# Recognition of a Choice-of-Anchor C Protein by a Minibinder

The target is a choice-of-anchor C family protein from Sphaerisporangium: MTVPSIRMKGRTAGQGPRWARRGNRWRRSRTGTGLLSALAALATVTAAPADATAGSNGSFETPVVRANAFQTFSSGQPMGAWSVTAGTVDLVGQGFWQAADGVQSLDLNGYGAGTISQTFSTLPRVKYELGYRLAGNPATGPAVKTGEIQVNDEVVGKFSFDTTGKTFPEMEYTRQKVSFVASGLSTTVRFASTVPGASGPVIDDVTLKSCLVVICHL

The starting design is a 70-residue minibinder: METIELDLSGKNLYIEETFVVNDKPIIVIINYNEDTYLLTIDIYDEDGKYLTTFGFKIDKDTDEIEIPFS

Folding the sequences together gives this model.
């Protein structure tokens, strides 16, 4: 089965200083080609079984996005073990910009601010450390990218990253962590952008480790 | 194989096309921004429901892009 393709002609190709999504107006036309119902519904998102870091897609390596590209996911869509639960996010493929772990990373703004969610199995009254790498999409403003982390609908952390002077090859991720005490056998973690626009905070290498021992080994 | 030819010689583009992929009609809106070299492909079902967007960084080695929708 072949897929449609786009062939480039007469282009002036180059590495611009930035990449940005172009916002555009919606248009629709109907065609006279043979039609089947396009009821390939977006898969209903189900919470993946929670695990600590293993199997959580914390490095955003699934699904695989084509190199030098990104794919937008919208509310109600799964993204590996993560679900998009509000707005839109962009899963960014190898080579589009620097990843912190593996080859893919997540921009928490697609067309605008988005939220991802995952539910983990936890032990009540146990302290957990949520770790992640943080950068921002420097293509468009605002320059400071902000967001928050929620655990069971409570904000447990806020984050901020200034993209001034950053570039796609040099995103300059920082290491971040937030701790919480699990209240039950299930813990829902959300990452949410709080900045407008199509260029949001970028996250990668999300880990969740219990602190049953003093040094939080898993 | 259905192929759209784009003339990227320094102009912004807006193109709307309809394809059939796996017996499903889709509407594809293609935009190219000459200032950022970003090509975006927005995909909608035949009823106008947004499905997804693919964005591509276009350089001198970009000759053809498959629309990875199935």

The site has two main parts. The target's N-terminal segment, from Pro4 to Lys9, pairs with binder strands 1 and 6, while its Asn68 to Thr72 stretch pairs with strand 5. Nearby, the target presents Trp26, Phe96, Tyr111 and several arginines.

All structures and binding effects here, however plausible, come from computation and not from measurement. Each step alters the template, meaning the best design so far, and is judged against it.

## 1. L51R+K57G

Predicted binding is improved by L51R+K57G, both in binder strand 5. Position 51 still hydrogen-bonds to target Gln77 through its backbone. Gly57 keeps the backbone pairing with target Asn68 but gives up the lysine's contacts with Trp19, Gly95 and Phe96, and the pose shifts. Removing a long side chain may let the strand settle, although neither substitution is tested alone. Both enter the template.

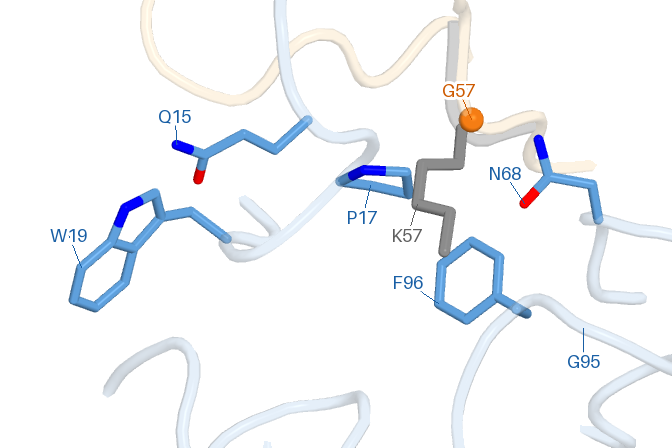
K57G near target Trp19, Asn68, Gly95 and Phe96, with the old side chain gray, the new one orange and target residues blue. In every panel, a dashed line is a polar contact in that particular model; only those that persist from model to model count as bonds in the text.

## 2. Y44M

With Y44M, predicted binding is greatly reduced, and no reliable pose emerges. Tyr44, in binder strand 4, only grazes target Arg25 and Arg27, so its contacts hardly explain the loss. The ring may support the binder's own sheet in a way flexible methionine cannot. Tyrosine stays.

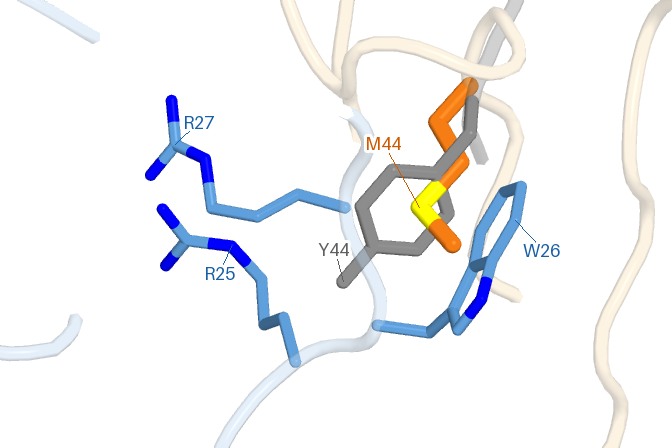
Y44M laid onto the earlier design's pose, near target Arg25, Trp26 and Arg27.

## 3. D42E

D42E improves predicted binding and is carried forward. Both acids at this strand 4 position hydrogen-bond to target Tyr111. Glutamate's extra methylene may give that bond a more comfortable geometry while keeping a negative charge near the target's arginines.

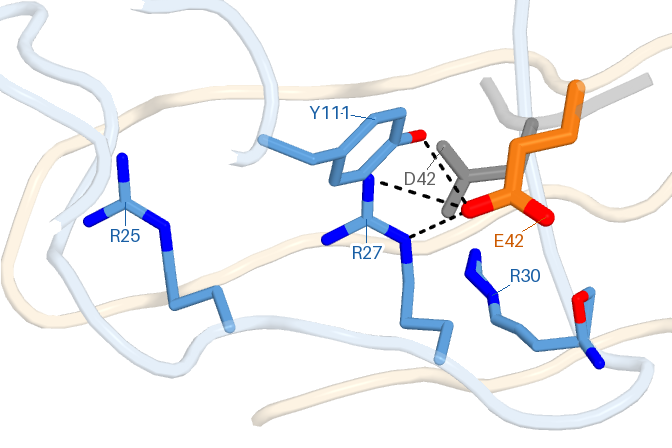
D42E with target Arg25, Arg27, Arg30 and Tyr111.

## 4. L38S+E42L

L38S+E42L sharply reduces predicted binding, leaving the binder without a credible placement. In the template, Leu38 of strand 4 rests against target Ala20, Arg21, Phe70 and Phe96, a surface that small, polar serine would cover poorly. Leucine at 42 cannot replace glutamate's hydrogen bond to Tyr111. Either loss could be responsible, and the pair is dropped.

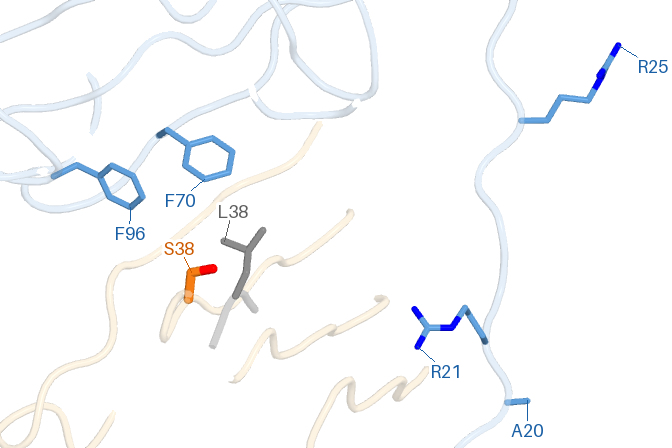
L38S with target Ala20, Arg21, Phe70 and Phe96.

## 5. I4V+K60R

Under I4V+K60R, predicted binding is reduced. Val4 preserves strand 1's backbone bonds to target Ser5 and Arg7. The loop residue Arg60 keeps a backbone bond to target Arg11 and adds contact with Ala13. However, the pose shifts, and binder Thr36 and Leu38 lose touch with target Ala20. The effects of these two conservative substitutions cannot be separated, and neither is kept.

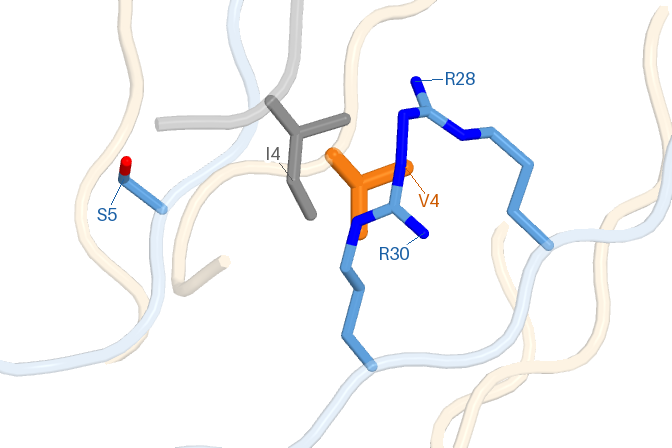
I4V with target Ser5, Arg28 and Arg30.

## 6. F54Y

F54Y leaves predicted binding essentially unchanged. Either ring at this strand 5 position lies against target Gln71, and the added hydroxyl finds no partner on the target. A new contact between binder Met1 and target Thr2 brings no evident benefit. The template retains phenylalanine.

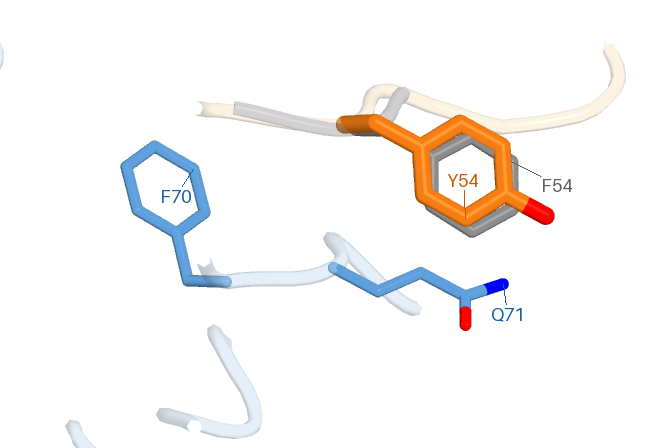
F54Y beside target Phe70 and Gln71.

## 7. V21G+T62F

The pair V21G+T62F reduces predicted binding. Val21, in binder strand 2, only brushes target Met1, and glycine makes no lasting contact. At loop position 62, threonine's contact with target Met8 and backbone bond to Arg11 give way to phenylalanine against Asn68. Binder Thr36 and Leu38 also lose contacts with Ala20. Glycine may weaken the strand, or the bulky ring may displace the loop. Both are discarded.

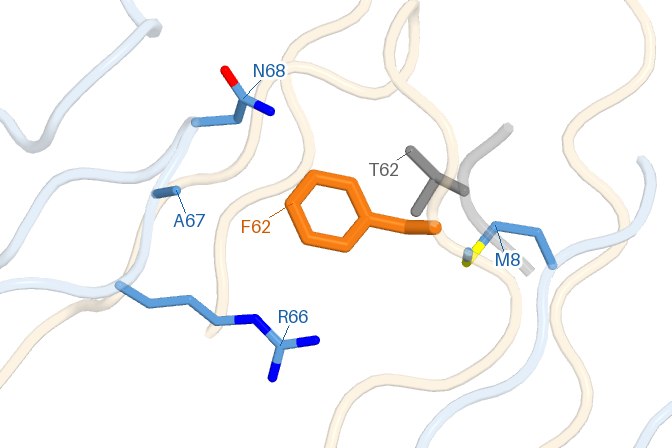
T62F near target Met8, Arg66 and Asn68, with the old binder laid onto the new pose.

## 8. D59L

Predicted binding is reduced when D59L replaces an acid in a binder loop. The backbone bond to target Arg11 survives, and leucine reaches Ala20, but the pose shifts and binder Thr36 and Leu38 lose that same alanine. Leucine may compete for the spot, and it removes a charge suited to this basic region. Aspartate remains.

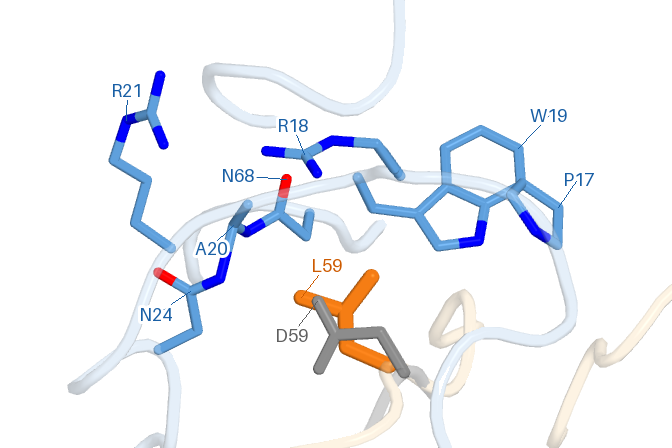
D59L with target Arg18, Trp19, Ala20 and Arg21.

## 9. L8A

L8A gives improved predicted binding and joins the template. In the loop after strand 1, alanine keeps the backbone bond to target Lys9 and the contact with Arg11, but no longer touches Met8. Binder Thr62 also leaves Met8, while Leu6 and Tyr32 now meet it and Ser9 reaches target Gly10. The smaller side chain appears to make room for repacking. Thr36 and Leu38 lose Ala20 contacts here too, so that loss need not be decisive.

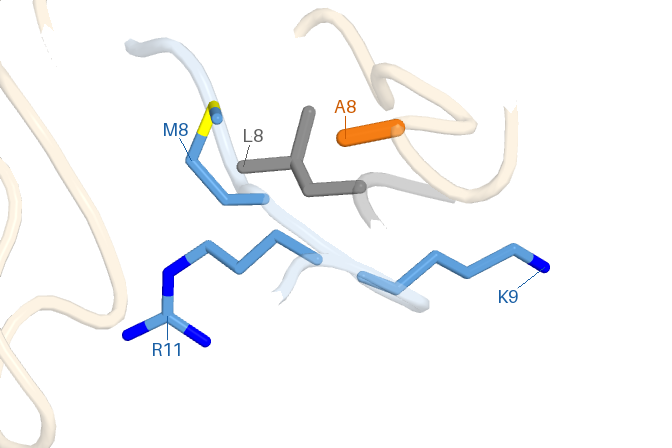
L8A with target Met8, Lys9 and Arg11.

## 10. E46H+G57S

A large reduction in predicted binding follows E46H+G57S. Binder loop position 46 has no persistent target contact with either residue. Ser57 keeps the backbone pairing with target Asn68 and touches Phe96, but the pose shifts, and binder Tyr14 and Asn31 lose target Trp26. As in step 1, glycine at 57 belongs to the better design, suggesting that space is tight, though the lost charge at 46 could also matter. The template stands.

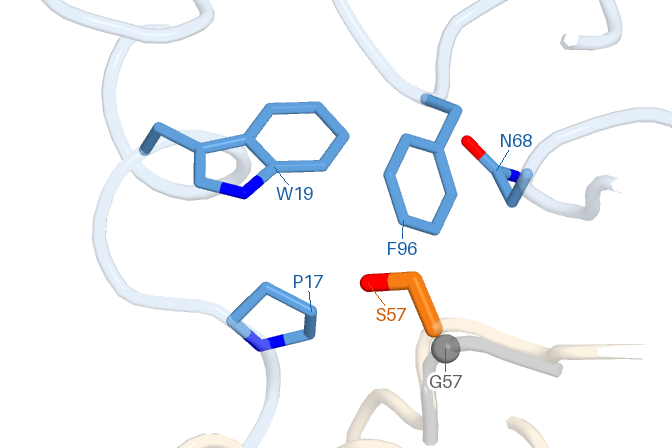
G57S with target Trp19, Asn68 and Phe96.

## 11. F54M

F54M reduces predicted binding and is not kept. Methionine still meets target Gln71, but elsewhere binder Tyr32 and Tyr37 lose target Thr12, and Thr36 loses its backbone pairing with Trp19. Since tyrosine is tolerated at 54, a flat, rigid ring may help hold the wider interface in position.

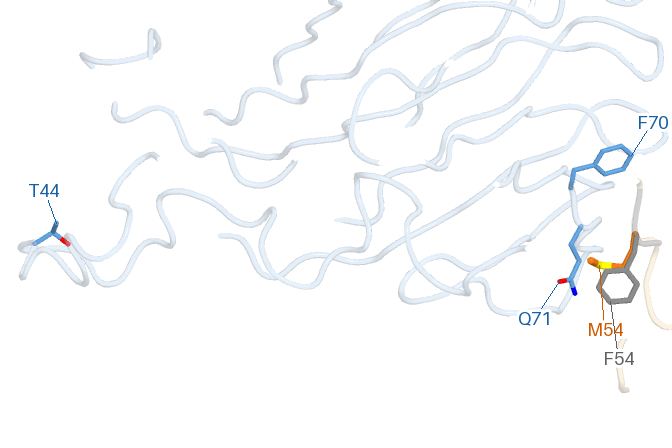
F54M beside target Phe70 and Gln71.

## 12. N33D

With N33D, predicted binding is improved. Asn33, in binder strand 3, has no stable target contact, whereas the similarly sized aspartate forms a salt bridge with target Arg22. Binder Asp35 engages the same arginine, and Thr36 and Leu38 regain Ala20. These gains apparently outweigh lost contacts with target Arg11 and the loss of binder Glu64's salt bridge to Arg7. The template adopts Asp33.

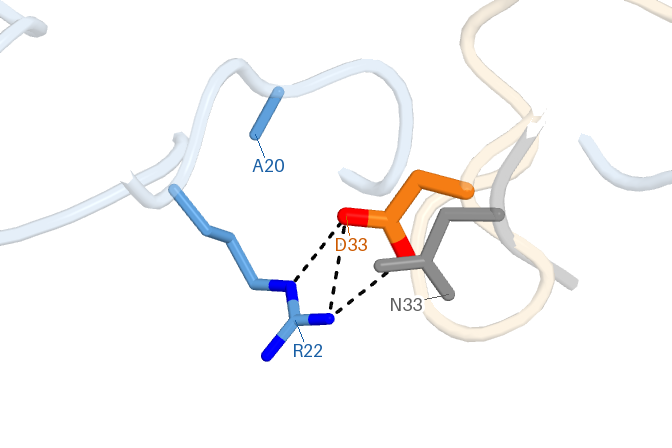
N33D with target Ala20 and Arg22.

## 13. I67L

I67L greatly reduces predicted binding, and no dependable pose is found. Ile67, just beyond binder strand 6, bonds to the backbone of target Pro4 and nestles against Pro4 and Ile6. Leucine is equally hydrophobic but branches farther from the backbone, so shape is the likely difficulty. Isoleucine is retained.

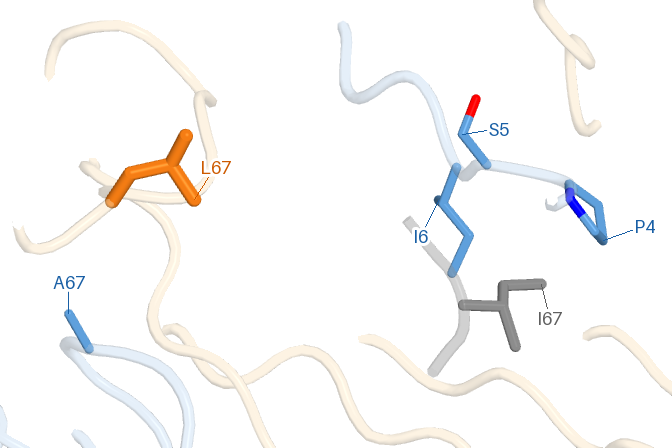
I67L laid onto the earlier design's pose, near target Pro4, Ser5 and Ile6.

## 14. E2P

Predicted binding is about the same after E2P. The backbone bond from binder strand 1 to target Ser5 persists, presumably through the carbonyl, since proline has no amide hydrogen. Binder Tyr32 and Ile58 lose hydrogen bonds to target Thr12 and Gly14, respectively, at little apparent cost. The template keeps glutamate.

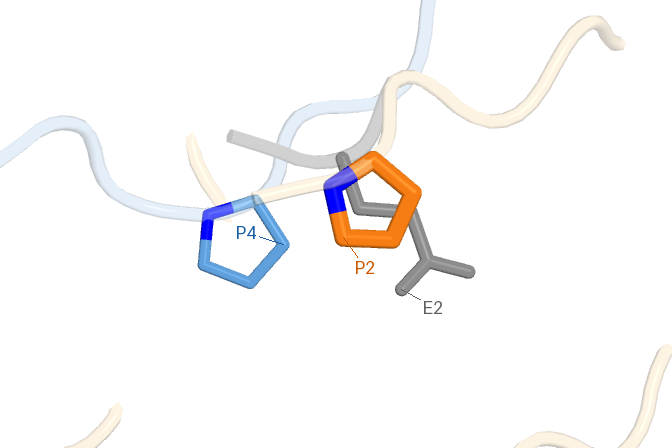
E2P beside target Pro4.

## 15. S9G

S9G leaves predicted binding much reduced, with no trustworthy pose. Binder Ser9 makes only light contact with target Lys9 and Gly10, too little to account for the result. Glycine may loosen the loop next to the paired strand. The substitution is rejected.

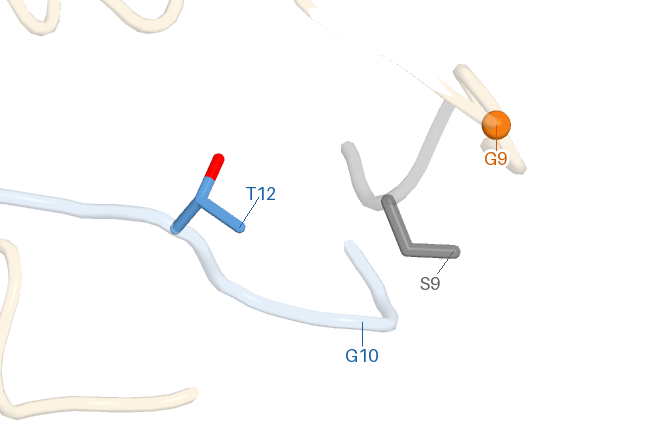
S9G laid onto the earlier design's pose, near target Gly10 and Thr12.

## The resulting design

The best design carries L8A+N33D+D42E+L51R+K57G: METIELDASGKNLYIEETFVVNDKPIIVIINYDEDTYLLTIEIYDEDGKYRTTFGFGIDKDTDEIEIPFS

Its predicted binding is greatly improved over the start, and its interface is modelled with confidence.

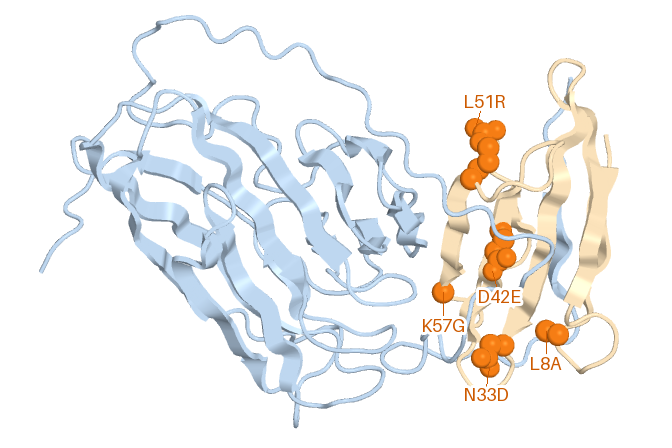
The final complex, with the target pale blue, the binder pale orange and side chains that differ from the start as orange spheres.

## What this target wants

The predictions favor an interface built on backbone pairing. Binder residues 2 to 8 and 63 to 67 flank the target's N-terminal strand, while 53, 55 and 57 pair with target Thr72, Phe70 and Asn68.

Around this framework they favor closely fitted side chains: isoleucine at 67 against target Pro4 and Ile6, an aromatic ring at 54 against Gln71, and a small residue at 8 near Met8. Leucine at 38, against Phe70 and Phe96, and glycine at 57 also appear suitable, though both are varied only in paired substitutions. Acids are favored where they have partners, with Asp33 facing target Arg22 and Glu42 reaching Tyr111.

The predictions argue against replacing the acids at 42 and 59 with leucine, or the rings at 44 and 54 with methionine. Light contact is no guarantee that a position is free to change, as binder Tyr44 and Ser9 are both best left in place.